An antibody Fv against the molybdopterin synthase sulfur carrier subunit

The binder covers a hydrophobic patch of strands on the bacterial molybdopterin synthase sulfur carrier subunit, along with an acidic loop, part of a helix and the proline-containing C-terminal tail. All structures and binding outcomes here are computed, not measured.

Target: MIKISLLFFGIATDLVGNSSLTITIPSNTSVQELRQLLTTKFPNLKQITSYAVAVNEEYASKETILTANDTVAIIPPVSGG

Starting Fv: VH: EVQLVESGAEVKKPGSSVKVSCKASGYGGLIYFIHWVRQAPGQGLEWMGGIIPIFGSAYYAQKFQGRVTITADESTSTAYMELSSLRSEDTAVYYCARLRFYPGISLDVWGQGTTVTVSS VL: QSALTQPASVSGSLGQSVTISCTGTSSDVRNLEYVSWYQQHPGKAPNLMIYETTRASGVSNRFSGSKSGNTASLTISGLQAEDEADYYCSSIINNSYVVFGGGTKLTVL

Modelled complex:
Amino acid sequence: MIKISLLFFGIATDLVGNSSLTITIPSNTSVQELRQLLTTKFPNLKQITSYAVAVNEEYASKETILTANDTVAIIPPVSGG
Amino acid sequence: EVQLVESGAEVKKPGSSVKVSCKASGYGGLIYFIHWVRQAPGQGLEWMGGIIPIFGSAYYAQKFQGRVTITADESTSTAYMELSSLRSEDTAVYYCARLRFYPGISLDVWGQGTTVTVSS
Amino acid sequence: QSALTQPASVSGSLGQSVTISCTGTSSDVRNLEYVSWYQQHPGKAPNLMIYETTRASGVSNRFSGSKSGNTASLTISGLQAEDEADYYCSSIINNSYVVFGGGTKLTVL
Repeated sequence: MIKISLLFFGIATDLVGNSSLTITIPSNTSVQELRQLLTTKFPNLKQITSYAVAVNEEYASKETILTANDTVAIIPPVSGG
Repeated sequence: EVQLVESGAEVKKPGSSVKVSCKASGYGGLIYFIHWVRQAPGQGLEWMGGIIPIFGSAYYAQKFQGRVTITADESTSTAYMELSSLRSEDTAVYYCARLRFYPGISLDVWGQGTTVTVSS
Repeated sequence: QSALTQPASVSGSLGQSVTISCTGTSSDVRNLEYVSWYQQHPGKAPNLMIYETTRASGVSNRFSGSKSGNTASLTISGLQAEDEADYYCSSIINNSYVVFGGGTKLTVL
């Protein structure tokens, strides 16, 4: 198990109810698996189907593997206001 | 490392617009969350807004809503800030700064500032 | 005017310590999320000194940051002449909105 930090931007903050969270996930979790986990934990995230994921300042692909203490940004396409 | 280089000084008349550019260099492929902060002569720092380039998602301080437009061209690593309907009180130095979220959230790299003078 | 209140000025003698406070005064900033401190010398861009309680790369260990409740503090020990500058705190709301304090002029006596 590893710990990661999640940062939510724009509407994602409202859908999750927090701007940041620390969560514990299995070692070798991919970004694709993280997206599935987030949808399960925060069902309202289904309202944004095309958010970007960035890991430690770099945009990630679905195959990107998360490591301990990664900072993961959830970036929706809609401007906040 | 990462550097932000802003466009040159501008002298503008009241009622006109100004567009300042901010080019990031030093890293290819990095995320550039670019924020704009201005400072009038003898005054403090005033946040104007920011942008997340991948979707062009811009957000603005309420004071500037409707007068400021922040855009970005990810292919050239350049952000832009356009302020319209200029008044004398818009005379200031305009900074761009990078917002990092790792290892912690901060404005860690600043441009050199662009002086905009609004005078009749 | 600013939702983050700083004293307008502070002073200290060479070799002594000073502390600059930054207090959240509105509901949006009372929990002081992601506080940062910036140093600005005349005619120069601001320079990041502290984010949360961590020193930015290359910043002297004479600079330290702390937070308690709705107040963050920057402490500068062993004051040197080059520490004379303006200091700004900031807080970041919802990872997108930045608030700056009004700034503090530090005079080294």

Numbering is sequential along each chain. At the start, the heavy CDRs cover target strand residues Leu7, Phe9, Ala54 and Ile75, the loop from Asn56 to Tyr59, and the tail at Pro76 and Pro77. The light chain sits near target Phe9, Thr13 and Ser19.

Predicted affinity after heavy Tyr102Lys improves. In CDR-H3, the tyrosine lies against target Asn56, Glu57 and Thr71. Lysine keeps the backbone hydrogen bond to Glu57 and trades the ring packing for a hydrogen bond to Asn56. A flexible, positive donor plausibly suits this polar, acidic loop. The mutant becomes the current lead.

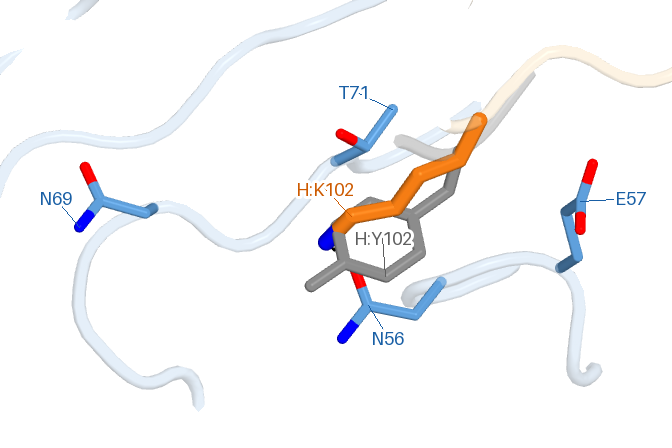
Heavy Tyr102Lys beside target Asn56, Glu57, Asn69 and Thr71, with the old side chain gray, the new one orange and target residues blue. In every panel, a dashed line is a polar contact in that particular model; the text goes by what most predictions agree on, which may be fewer bonds.

The heavy Phe55Ile mutant is predicted to bind worse than the current lead. The CDR-H2 phenylalanine rests on target Tyr51, Ala52, Pro76 and Pro77. Aromatic faces stack well on proline rings, which isoleucine may fail to reproduce, but the mutant cannot be placed reliably enough to tell. Phe55 stays.

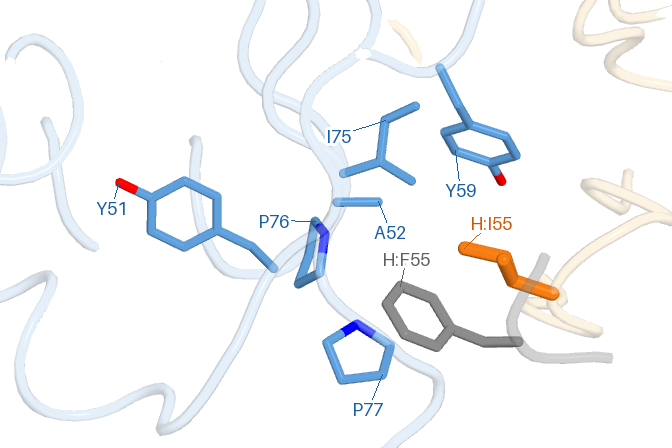
Heavy Phe55Ile with target Tyr51, Ala52, Ile75, Pro76 and Pro77.

Checked in silico, light Asn94His looks like a wash. Either residue at this CDR-L3 position touches target Thr13. The histidine mutant adds a main-chain hydrogen bond with target Gly10, to no evident benefit, and is not kept.

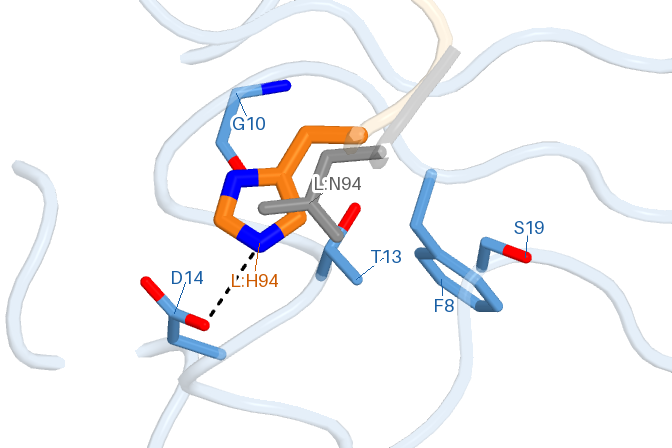
Light Asn94His near target Gly10, Thr13 and Asp14.

For light Glu33Tyr, predicted binding shows no clear movement. The CDR-L1 glutamate hydrogen-bonds to target Ser19, whereas tyrosine finds no lasting partner. That bond seems to contribute little, and the lead is unchanged.

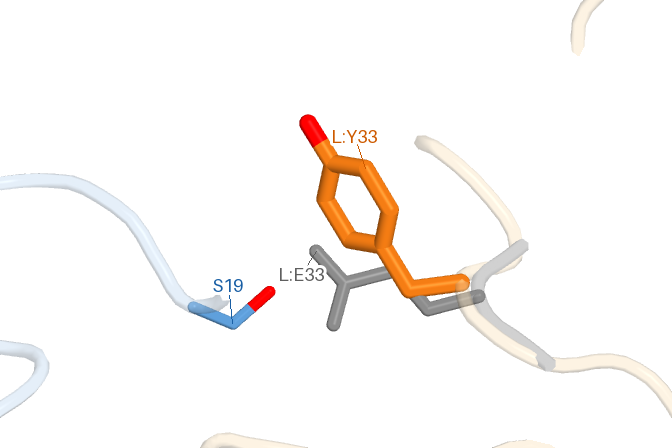
Light Glu33Tyr beside target Ser19.

The heavy Phe33Lys/light Asn94Asp mutant is a far worse predicted binder than the current lead. In the lead, heavy Phe33 of CDR-H1 covers target Phe9 and Ile75, and light Asn94 touches target Thr13. The mutant has no dependable bound arrangement. Burying lysine on the hydrophobic patch could be costly, as could bringing aspartate near target Asp14, but the effects are not separated. Both substitutions are dropped.

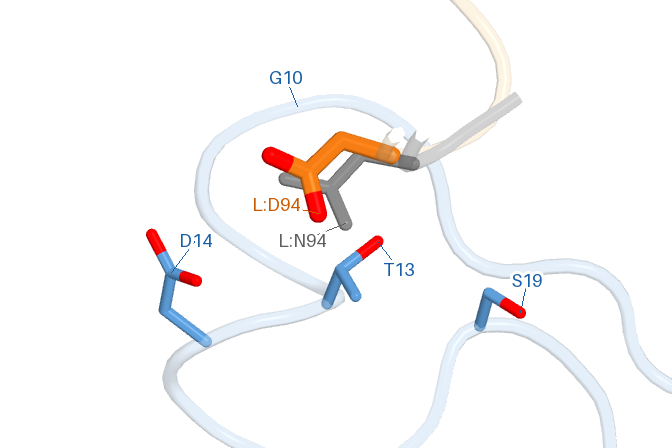
Light Asn94Asp, laid onto the earlier design's pose, with target Gly10, Thr13, Asp14 and Ser19.

Computed affinity after heavy Ile31Phe/Phe101Leu is essentially unchanged. Ile31 in CDR-H1 lies along target Glu57, Glu58 and Tyr59, with a main-chain hydrogen bond to Glu57; phenylalanine holds none of these. In CDR-H3, Leu101 keeps target Phe9 and Glu57 but gives up Leu7, Thr71 and Ala73. Heavy Lys102 also exchanges its hydrogen bonds for packing on Glu57. New contacts from heavy Leu30 to target Tyr59 and heavy Pro103 to target Thr71 may compensate. Neither substitution is kept.

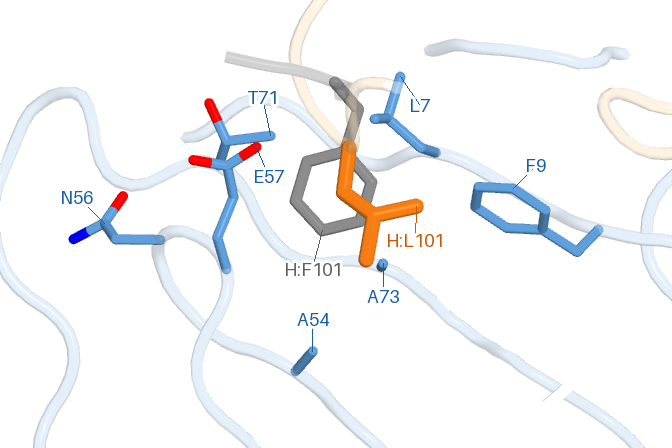
Heavy Phe101Leu among target Leu7, Phe9, Glu57, Thr71 and Ala73.

With heavy Phe101Ser, the Fv is expected to bind about the same. Serine loses all of the ring's packing yet retains the backbone hydrogen bond to target Glu57. Heavy Ile105 leaves target Leu7, while heavy Leu30 and Tyr32 reach target Tyr59 and Ala54, respectively, and light Asn94 bonds to target Asp14. Even a well-packed ring appears dispensable when other residues can adjust. The lead retains Phe101.

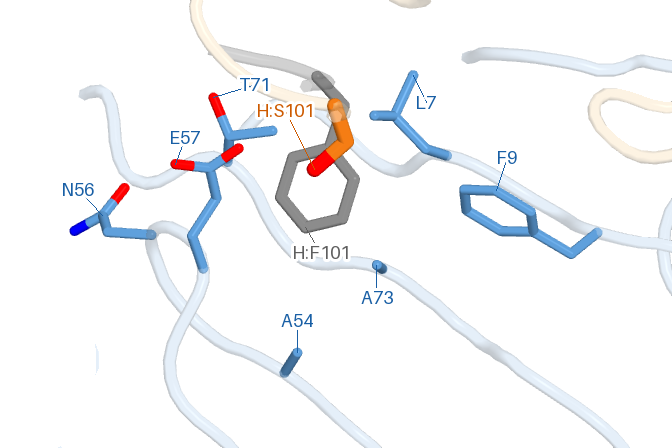
Heavy Phe101Ser among target Leu7, Phe9, Glu57, Thr71 and Ala73.

Modelled on the current lead, heavy Gly29Arg looks like an upgrade. The CDR-H1 glycine only grazes target Glu57 and Glu58, whereas arginine settles against Glu58. Heavy Ser57 gains a hydrogen bond to the target Val78 backbone, although the heavy Arg100 salt bridge to target Glu57 and the light Glu33 bond to target Ser19 disappear. Added reach and positive charge by the acidic loop may explain the gain. Arg29 is carried forward.

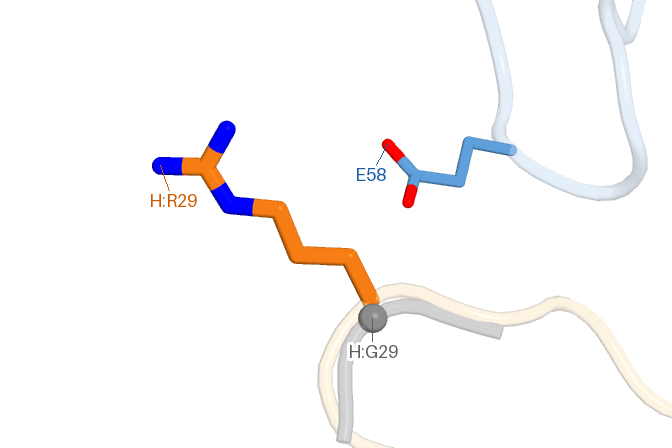
Heavy Gly29Arg beside target Glu58.

For heavy Tyr32Leu/light Ser96Thr, the direction of predicted binding is upward. Heavy Tyr32 in CDR-H1 has no persistent contact, but leucine fits against target Glu57 and Tyr59. Light Ser96 in CDR-L3 skims target Phe9 and Gly10, while threonine hydrogen-bonds to the Gly10 backbone. Heavy Arg100 recovers its salt bridge and heavy Phe101 reaches target Ala54, as heavy Leu30 and Ile31 release Glu57. Either substitution could be responsible, and both enter the lead.

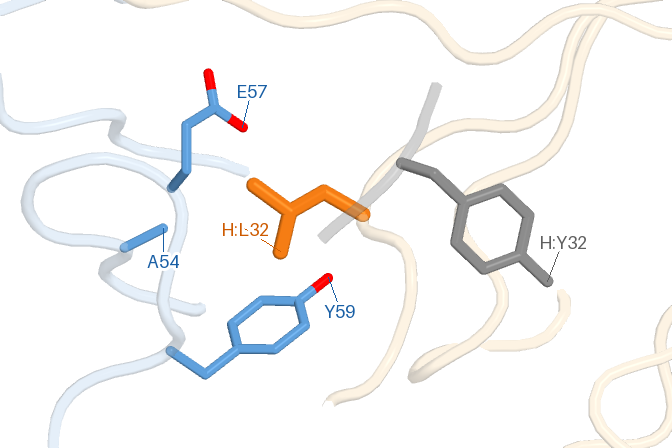
Heavy Tyr32Leu with target Ala54, Glu57 and Tyr59.

Heavy Ser57Gln gives a far worse computed binder than the current lead. Both residues at this CDR-H2 site touch target Pro77 and Val78, but the hydrogen bond moves from the backbone of Val78 to that of Ser79. Light Tyr34 also gains a bond to target Ser20. The tail may prefer a short donor, though these contacts do not explain so large a loss. Ser57 stays.

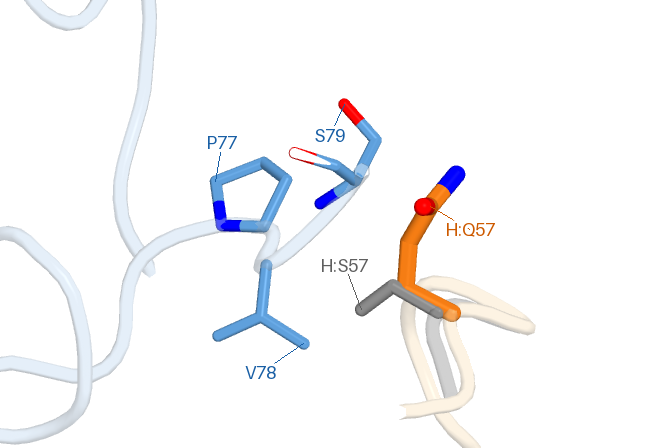
Heavy Ser57Gln along target Pro77, Val78 and Ser79.

Expected affinity after heavy Arg100His is about level. Histidine in CDR-H3 still leans on target Glu57 but lacks arginine's salt bridge, suggesting that this charge pair is not essential. The substitution is not adopted.

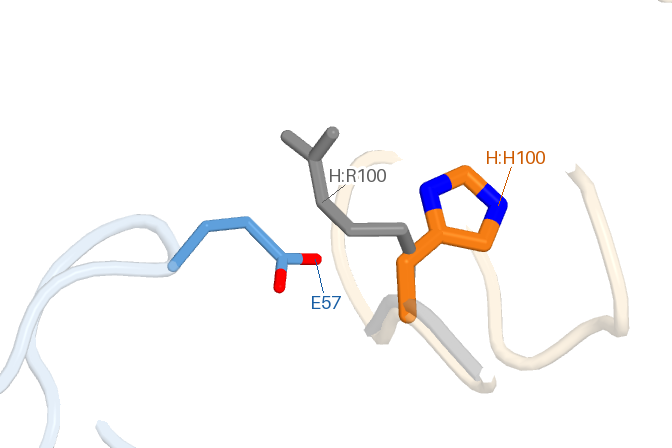
Heavy Arg100His beside target Glu57.

The heavy Arg29Gly reversion is predicted to bind about as well as the lead. Glycine loses the packing and salt bridge with target Glu58, and the bonds from light Glu33 to target Ser19 and light Asn94 to target Gly10 also lapse. Arginine's earlier benefit may depend on its surroundings, which now include heavy Leu32 and light Thr96. The lead keeps Arg29.

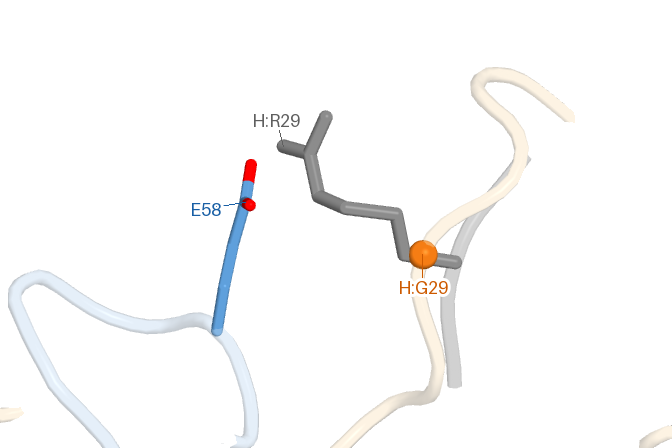
Heavy Arg29Gly beside target Glu58.

In silico, heavy Arg100Lys/light Tyr34Asn looks like an improvement. Lysine stays against target Glu57 without the salt bridge. Light Tyr34 in CDR-L1 only brushes target Leu7 and Ser20, and asparagine makes no stable contact. Light Asn94 also loses its main-chain bond with target Gly10. The contacts leave the gain unexplained, and both substitutions are carried forward.

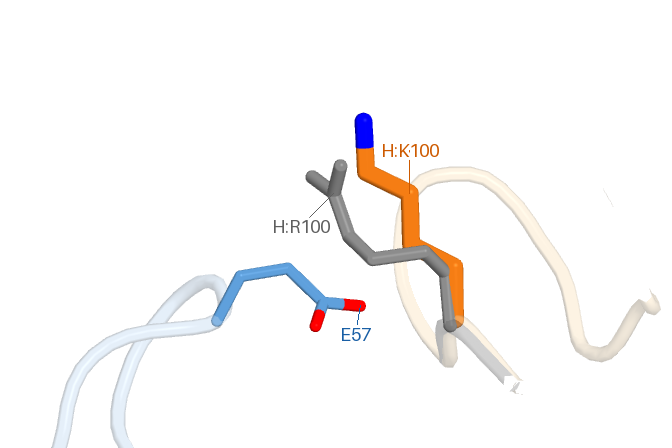
Heavy Arg100Lys beside target Glu57.

With heavy Leu30Thr and light Leu32Phe/Ile92Val/Ile93Ala, predicted binding moves upward. Heavy Thr30 in CDR-H1 meets target Tyr59, where leucine has no regular partner. The light positions, in CDR-L1 and CDR-L3, hold no sustained target contact before or after, yet nearby light Asn94 gains packing and hydrogen bonds with target Gly10. Loop reshaping is a possible cause, but no single substitution can be credited. All join the lead.

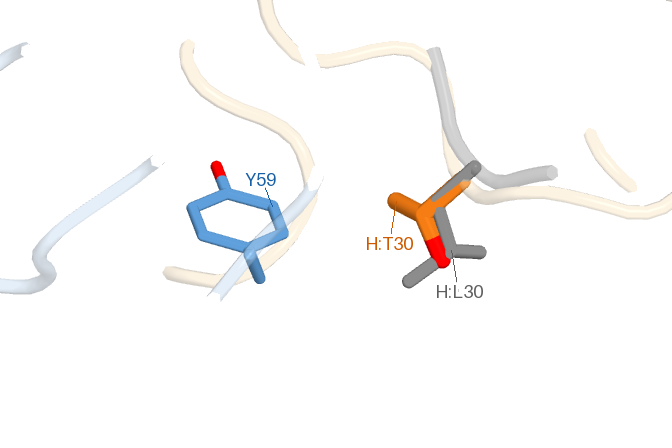
Heavy Leu30Thr beside target Tyr59.

Heavy Phe33Val is a worse predicted binder than the current lead. Phenylalanine spans target Phe9 and Ile75, while valine scarcely reaches Phe9. Heavy Thr30 loses target Tyr59, and heavy Phe101 loses target Asn56 and Thr71. New packing from heavy Phe55 to target Tyr51 and a salt bridge from heavy Lys100 to target Glu57 apparently do not compensate. The site seems to need a large hydrophobic group, consistent with the earlier mutant carrying lysine here. Phe33 stays.

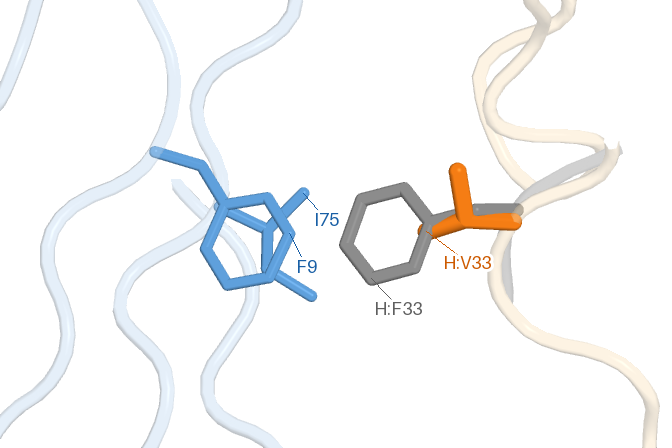
Heavy Phe33Val with target Phe9 and Ile75.

The best design carries heavy Gly29Arg/Leu30Thr/Tyr32Leu/Arg100Lys/Tyr102Lys and light Leu32Phe/Tyr34Asn/Ile92Val/Ile93Ala/Ser96Thr. It is predicted to bind far better than the start, with a confidently modelled interface.

Final Fv: VH: EVQLVESGAEVKKPGSSVKVSCKASGYGRTILFIHWVRQAPGQGLEWMGGIIPIFGSAYYAQKFQGRVTITADESTSTAYMELSSLRSEDTAVYYCARLKFKPGISLDVWGQGTTVTVSS VL: QSALTQPASVSGSLGQSVTISCTGTSSDVRNFENVSWYQQHPGKAPNLMIYETTRASGVSNRFSGSKSGNTASLTISGLQAEDEADYYCSSVANNTYVVFGGGTKLTVL

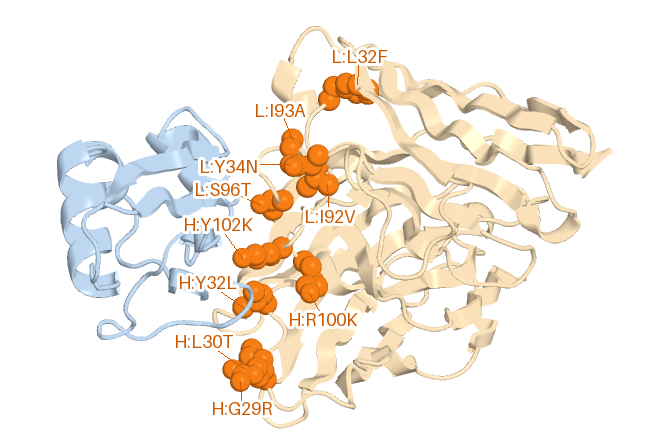
The final complex, with the target pale blue, the binder pale orange and side chains that differ from the start as orange spheres.

The predictions favor aromatic rings at heavy 33, over target Phe9 and Ile75, and at heavy 55, against the tail prolines, with a small hydrogen-bonding residue at heavy 57 beside the tail backbone. Along the target's Asn56 to Glu58 stretch, they favor lysine at heavy 102 and, depending on context, arginine at heavy 29. Heavy Thr30 and Leu32 against target Tyr59, and light Thr96 bonded to target Gly10, are supported only as parts of combined changes. The heavy Phe101 ring and the salt bridge from heavy 100 appear replaceable. The changes to avoid are trading the rings at heavy 33 or 55 for smaller aliphatic groups, lengthening heavy Ser57 to glutamine, and pairing lysine at heavy 33 with aspartate at light 94.